Our target is a tail assembly chaperone, or possibly one domain of it. The site is a mostly helical surface, with hydrophobic side chains in the middle and acidic residues around the rim.

Target sequence: MAIAINLDDLRKKHPVAKTEFVLDGITFKVPAKLPMFVALKMGDEDALQDGLREWLGADQYELFSASDISTDEFQALFEALYGAGAGESVPSVS

We start from a 63-residue minibinder with two helices: SEEERDHLEILLLRFMAGFIRFIERLMEEEEDPEEYEILREIYRKASSNFERRLRRFRRRKAA

In silico complex, binder last:
């Protein structure tokens, strides 16, 4: 009667694909596709920092938050990671 | 410290601005009206949030 589907087990068989970028000589790993919940947190007054933290994870967030990245660099990064031409090579942002 | 807080806020504002520009580029390329409307809603909400945070930051720096 009780059929239990464990999504954690399915995730182990089908791990989230990762991609990476380099910033200030440090390699960061992020999901290969932009998670929708990150996009939604951009519109929530109090969730922006959490969105960035969820995109990067806690350890990478701390390193990233000390950086000095411009608006143009963020745009280029998102386009390289998630834009129409994404997936050919590891993007570099410096 | 106040400097660390200001740095984070500026970084978050730049993060939002870069994301908004990226979404705008996706909207320009999207041919499916349903997907376009999803992107447009993301853009509208993110832009509204960016405006609110920017105004709050500017008021704090002007005080």
């Amino acid at each position: 009667m009780a059929i239990a589907i464990n999504l954690d087990d399915l995730r182990k068989k089908h791990p989230v694909a990762k991609t990476e970028f380099v910033l200030d000589g440090i390699t960061f790993k992020v999901p290969a596709k932009l998670p929708m919940f990150v996009a939604l947190k951009m519109g929530d007054e109090d969730a922006l920092q959490d969105g960035l933290r969820e995109w990067l994870g806690a350890d990478q967030y701390e390193l990233f938050s000390a950086s000095d990245i411009s608006t143009d660099e963020f745009q280029a990064l998102f386009e390289a990671l998630y834009g129409a031409g994404a997936g050919e090579s590891v993007p570099s942002v410096s | 410290s106040e400097e660390e807080r200001d740095h984070l806020e500026i970084l978050l504002l730049r993060f939002m601005a870069g994301f908004i520009r990226f979404i705008e580029r996706l909207m320009e390329e999207e041919e499916d009206p349903e997907e376009y409307e999803i992107l447009r809603e993301i853009y509208r909400k993110a832009s509204s949030n960016f405006e609110r945070r920017l105004r709050r930051f500017r008021r704090r720096k002007a005080a």

On the binder's first helix, L11, F15, F19 and F22 lie along a hydrophobic patch that includes target M42, L52, F74 and F78. The second helix runs past target A39 to E45. Every structure and binding effect here is computed, and nothing has been measured. Each step adds substitutions to the best design so far, the current lead.

We begin with F15Q/F22L/R53K, and predicted affinity falls sharply. No reliable binding pose emerges, so we have only the old contacts to go on. Binder F15 lies among target M42, L48, L52, W55, F74 and F78, where a polar glutamine would probably be costly to bury. Leucine also offers less surface than F22 to target F78 and Y82. The starting design stays.

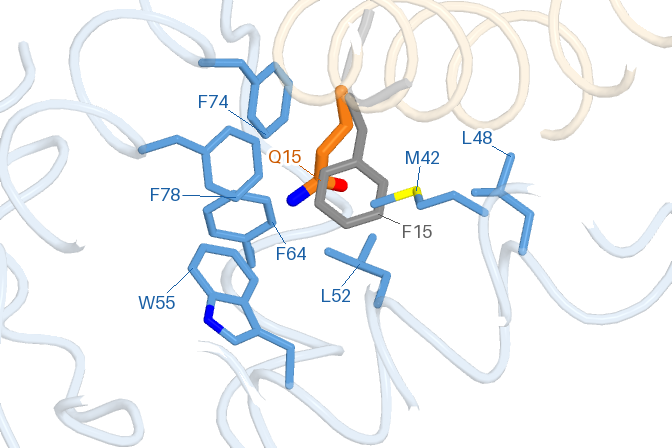
F15Q laid onto the earlier pose near target M42, L52, F74 and F78, with the old side chain gray, the new one orange and target residues blue. In every panel, a dashed line is a polar contact in that particular model; the discussion ignores those that don't recur across predictions.

Next comes L11F/R21Y/R25F/I38F, and predicted affinity rises. Binder F11 reaches target F64 and I69, while F38 makes new contact with target M36 and L40. Y21 and F25 give up the arginines' salt bridges to target D72 and E79, but still rest against target T71, Q75 and E79. Added nonpolar contact may outweigh the lost charge pairs, though we cannot credit any one substitution. This becomes the current lead.

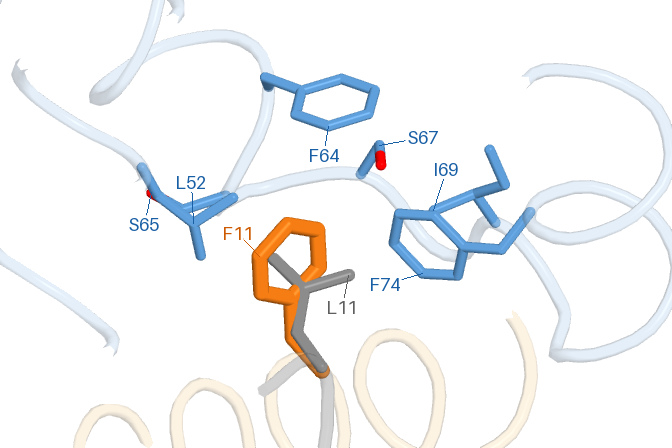
L11F beside target F64, S65, I69 and F74.

With E30N/E35S/A46V, predicted affinity is essentially unchanged. Binder positions 30 and 35 make no lasting contact before or after, and V46 meets target M42 just as alanine does. We keep the current lead.

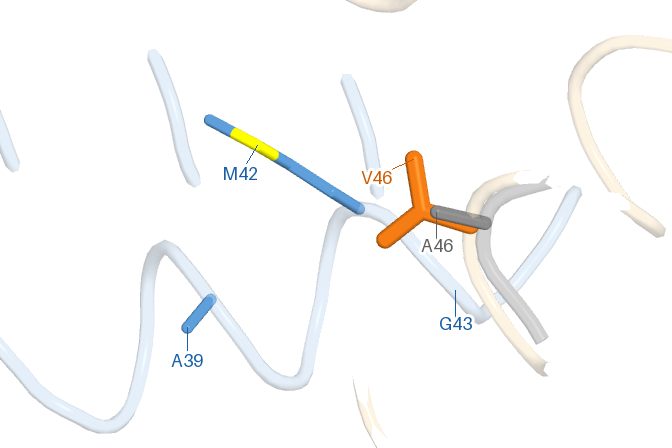
A46V beside target A39, M42 and G43.

F19H/F38Y/K45F/R52P is expected to be a much weaker binder, and it has no dependable pose. Histidine brings polarity where binder F19 meets target L34, A39, M42 and F78, and proline at 52 probably disrupts the second helix. Either could explain the loss, and we carry nothing forward.

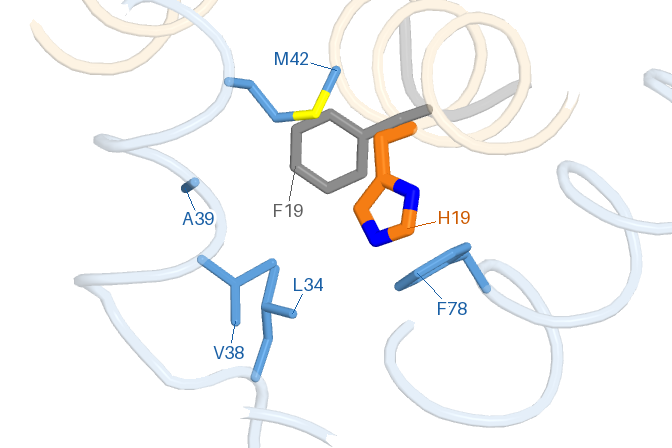
F19H laid onto the earlier pose near target L34, A39, M42 and F78.

Now take F11L/F15V/R53K, for which predicted affinity is higher. Restored to leucine, binder position 11 keeps only target S65. V15 retains target L52 and F74 and picks up F64, while leaving M42, L48 and F78. Binder K53 settles against target E45, M16 gains target G43 and D44, and F19 also gains G43. Smaller side chains may let the helix seat more closely, although the substitutions are not tested separately. This is the new current lead.

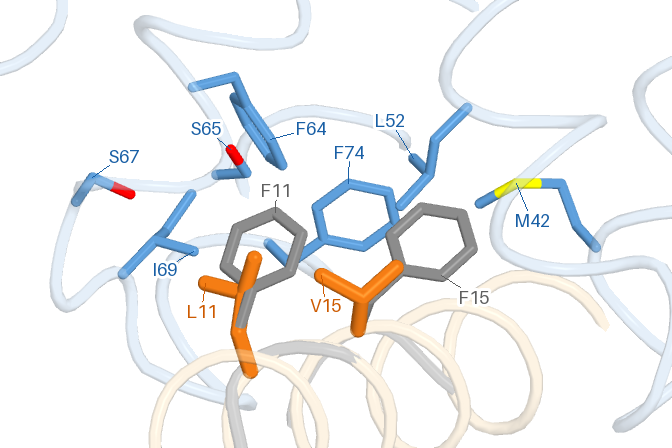
F15V and F11L among target L52, F64, S65 and F74.

R14E/Y21R/F38A/R52K leaves predicted affinity about level. Binder E14 keeps the backbone hydrogen bond to target T71 and adds further hydrogen bonds to it. R21 regains the salt bridge with target D72, K52 preserves the one with target E45, and A38 loses target M36. Gains and losses may cancel, or these edge positions may simply be tolerant. The current lead stands.

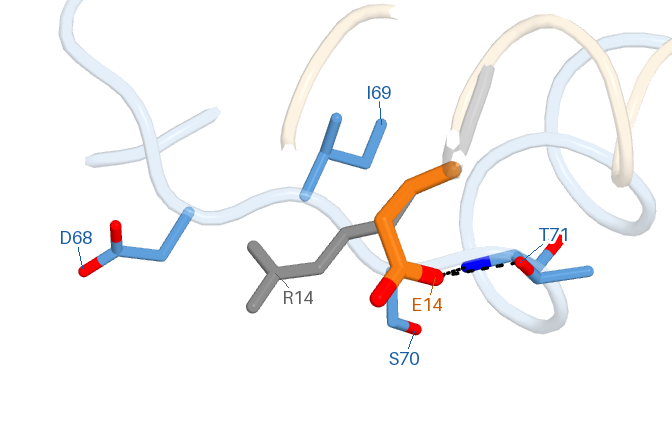
R14E beside target D68, S70 and T71.

For L11T/F19L/R52D, predicted affinity is far lower. The binder shifts, and its position 11 moves from target S65 to Q75. L19 only grazes target A39 and M42, losing the contact with F78. Aspartate at 52 forfeits the salt bridge to target E45 and may be repelled by that acidic loop. We set the variant aside.

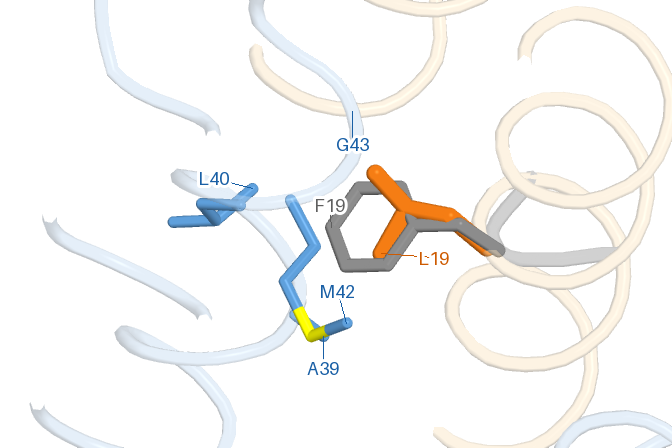
F19L near target A39, M42 and G43, with the old binder laid onto the new pose.

L12V/M16E/K45A also brings a steep fall in predicted affinity, with no convincing pose. In the current lead, binder M16 lies against target G43, D44, E45 and L48, so glutamate would place a negative charge among acids. Valine at 12 may also be too short to reach target L48 and Q49. Neither it nor the other substitutions are kept.

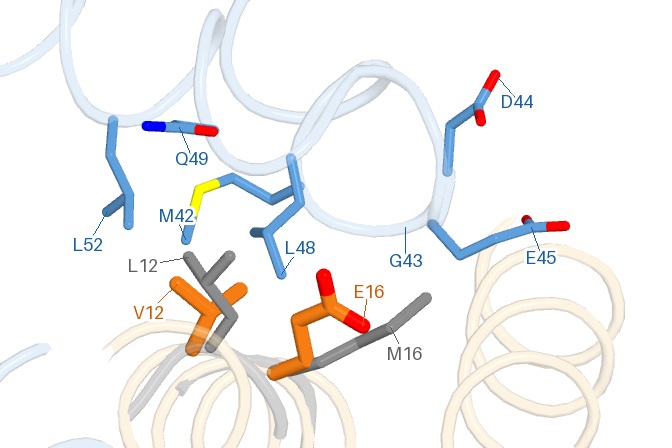
M16E and L12V laid onto the earlier pose near target D44, E45, L48 and Q49.

With A17K/F19I/F38L, predicted affinity falls. Binder K17 still touches target T71, but L38 loses target M36. I19 keeps target M42 and gains F74 while giving up A39, G43 and F78, and binder M16 loses target G43 and D44. A branched aliphatic side chain apparently cannot span what the phenyl ring does. The current lead holds.

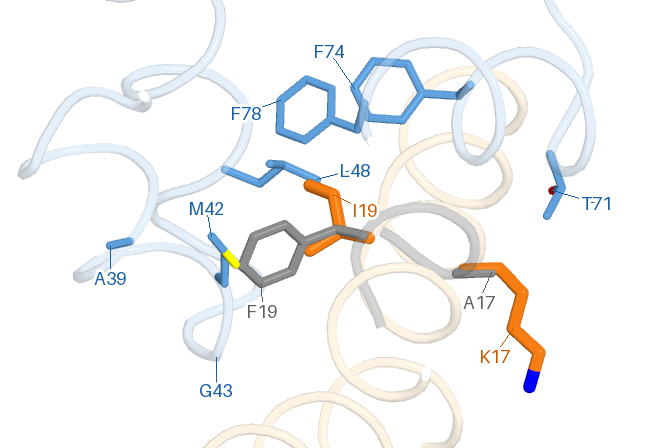
F19I and A17K near target M42, T71, F74 and F78.

M16E/F19L/Y21E is expected to be a far weaker binder, and the model cannot place it with confidence. It again puts glutamate by target D44 and E45 and removes the ring that meets target F78. Binder E21 would add another negative charge, this one near target D72. We discard it.

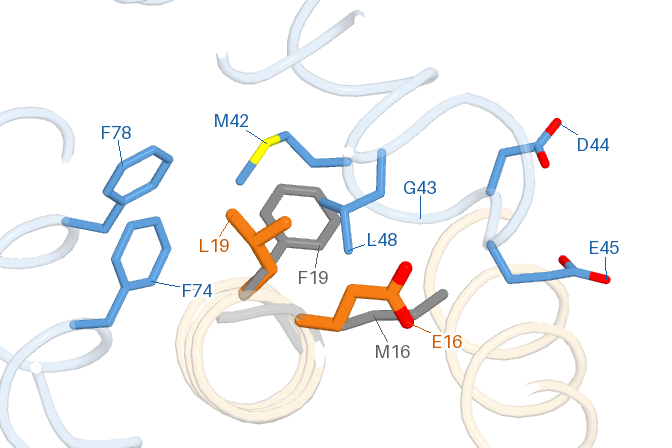
F19L and M16E laid onto the earlier pose near target M42, D44, E45 and F78.

Turning to G18A/Y21R/F22L/F25M, we see predicted affinity fall a long way, again without a trustworthy pose. Arginine at 21 is tolerated in an earlier step, so the other substitutions are likelier causes. Binder positions 22 and 25 lose the rings that cover target F78, E79 and Y82. Alanine at 18 might also crowd target T71, F74 and Q75, which glycine only brushes. The current lead stays.

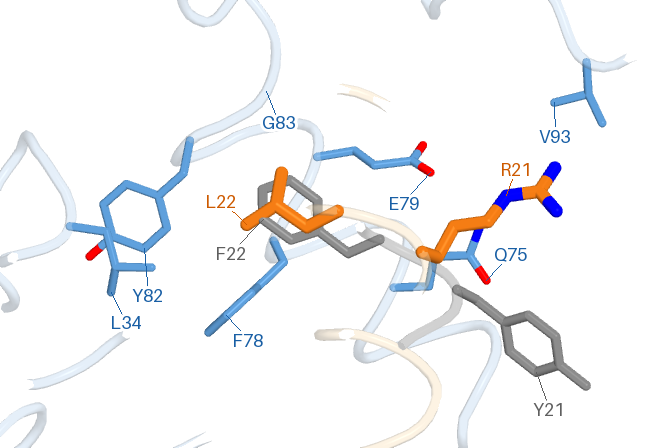
F22L and Y21R near target Q75, F78, E79 and Y82.

Predicted affinity for L12K/R14N/N49P is much lower. Binder K12 keeps target L48 but loses Q49, while N14 holds its contacts and adds a hydrogen bond to the backbone of target I69. P49 loses the hydrogen bond to the backbone of target G43 and probably distorts the binder's helix. M16 also slips off target G43 and D44, so we reject the set.

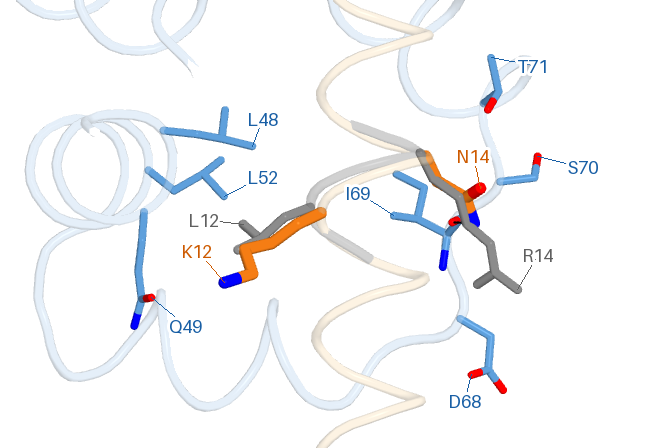
R14N and L12K near target L48, Q49, I69 and T71.

L8Q/V15L/F25K/A46V gives a large fall in predicted affinity. The local contacts explain little: binder L15 and K25 keep the same partners, Q8 gains a hydrogen bond to the backbone of target S65, and V46 adds target M42. Elsewhere, binder R14 loses target S70 and M16 loses target G43 and D44, which may reflect poorer seating. The current lead remains.

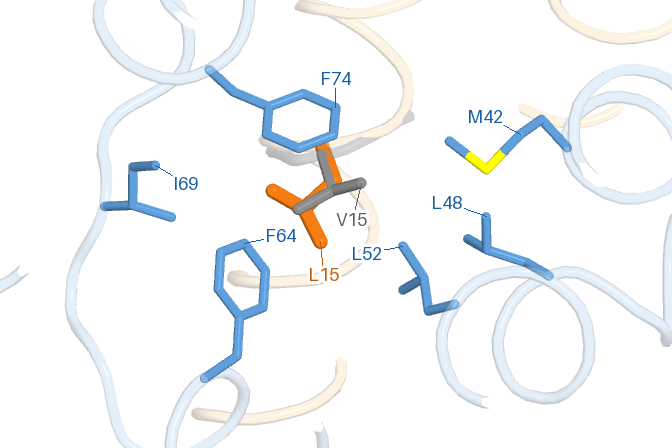
V15L among target L52, F64, I69 and F74.

With V15L/Y21S/F25H, predicted affinity is again far lower. Binder L15 still meets target L52, F64 and F74, and H25 adds a hydrogen bond to target E79, but S21 and A17 lose target T71. This step and the previous one both put leucine at 15 and replace F25, so we cannot separate those effects. Bulk alone is a doubtful explanation, since earlier leads accommodate phenylalanine at 15. We keep V15, Y21 and F25.

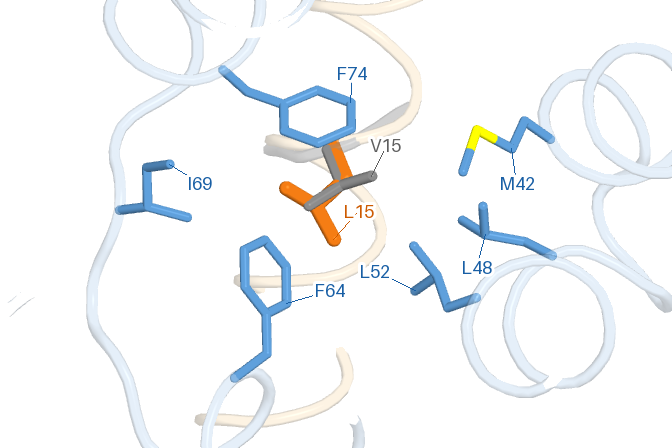
V15L shown with target M42, L48, L52, F64 and F74.

H7R/A17K/Y21R/K53R makes no clear difference to predicted affinity. Binder R7 loses histidine's hydrogen bonds to target S65, S67 and D68, while K17 stays on target T71. R21 pairs with target D72, and R53 hydrogen-bonds to the backbone of target E45. Polar contacts at the rim seem open to exchange, and the current lead is retained.

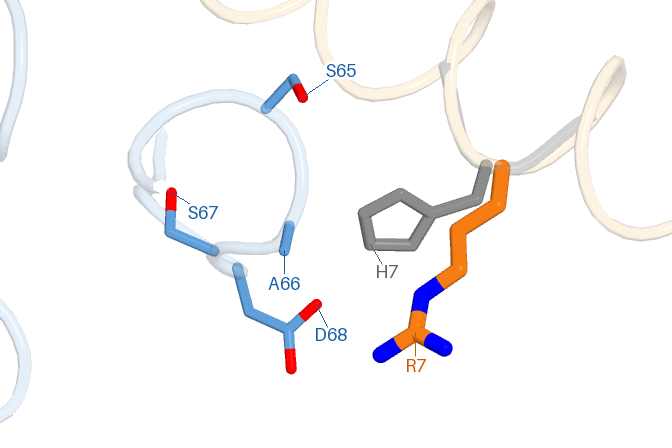
H7R beside target S65, A66, S67 and D68.

For R14F/F19Q/F22L, predicted affinity falls heavily and no credible pose appears. The binder loses both rings that contact target F78, with a polar amide replacing F19. Phenylalanine at 14 may also suit the polar surroundings of target S70 and T71 poorly. We drop this variant.

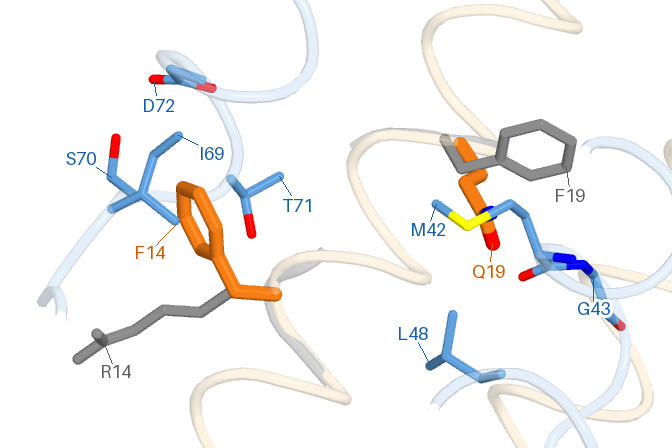
F19Q and R14F laid onto the earlier pose near target M42, G43, S70 and T71.

G18L/F19L/F22I/K45I is expected to be a much weaker binder, and its pose is uncertain. Every new side chain is hydrophobic, which suggests that shape matters too. Leucine and isoleucine lack the broad faces that binder F19 and F22 present to target F78, and L18 may collide with the target helix around F74 and Q75. The current lead is unchanged.

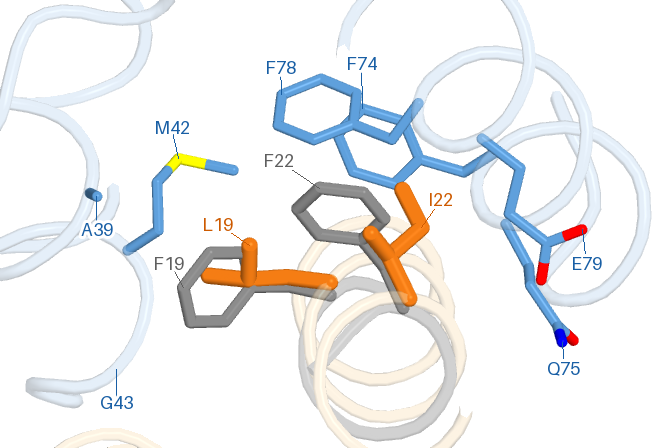
F19L and F22I laid onto the earlier pose near target M42, F78 and E79.

R14K/M16L/A46V looks conservative, yet predicted affinity falls sharply. The binder moves, and none of the substituted positions keeps a stable contact. Binder F19 and N49 lose target G43, and K53 loses target E45. Since V46 and a change at 14 are each tolerated earlier, suspicion falls on M16L: branched leucine may not follow the target loop as flexible methionine does. This too is left behind.

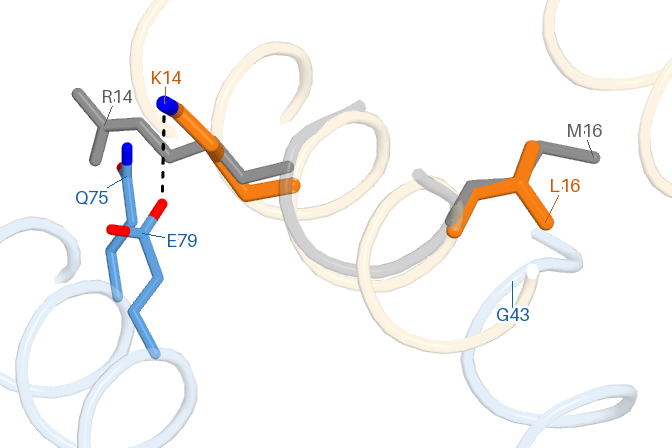
R14K and M16L with target G43, Q75 and E79, the old binder laid onto the new pose.

The best design overall is therefore the one from step five, carrying F15V/R21Y/R25F/I38F/R53K relative to the start. Its predicted affinity is far higher than the starting design's, and its interface is modelled with confidence.

Final sequence: SEEERDHLEILLLRVMAGFIYFIEFLMEEEEDPEEYEFLREIYRKASSNFERKLRRFRRRKAA

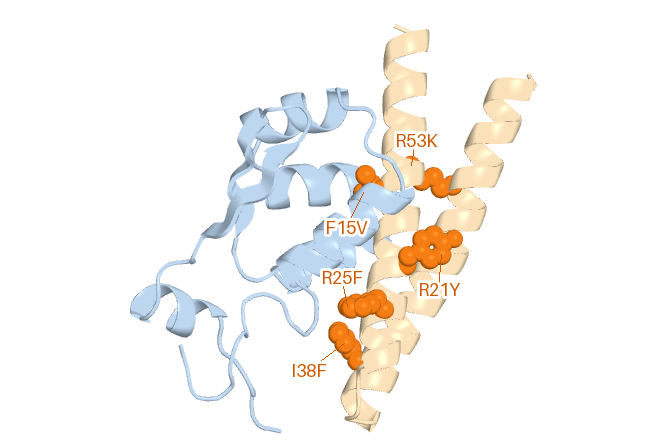
The final complex, with the target pale blue, the binder pale orange and side chains that differ from the start as orange spheres.

So what does this target want? The predictions favor phenylalanine at binder positions 19 and 22, covering target A39, M42, F78 and Y82. They favor valine at 15 against target L52, F64 and F74, and methionine at 16 along target G43 to L48. Leucine at 12, glycine at 18 and phenylalanine at 25 are also worth keeping. Because substitutions always come in groups, each of these preferences is an inference.

The rim appears more forgiving. Position 21 accepts tyrosine or arginine, 52 and 53 accept lysine or arginine near target E45, and 7, 17 and 38 tolerate change. The predictions argue against polar residues at 15 or 19, aliphatic replacements for F19 or F22, and leucine at 15 or 16. They also discourage acidic side chains facing target D44 and E45, and proline within the binder's second helix.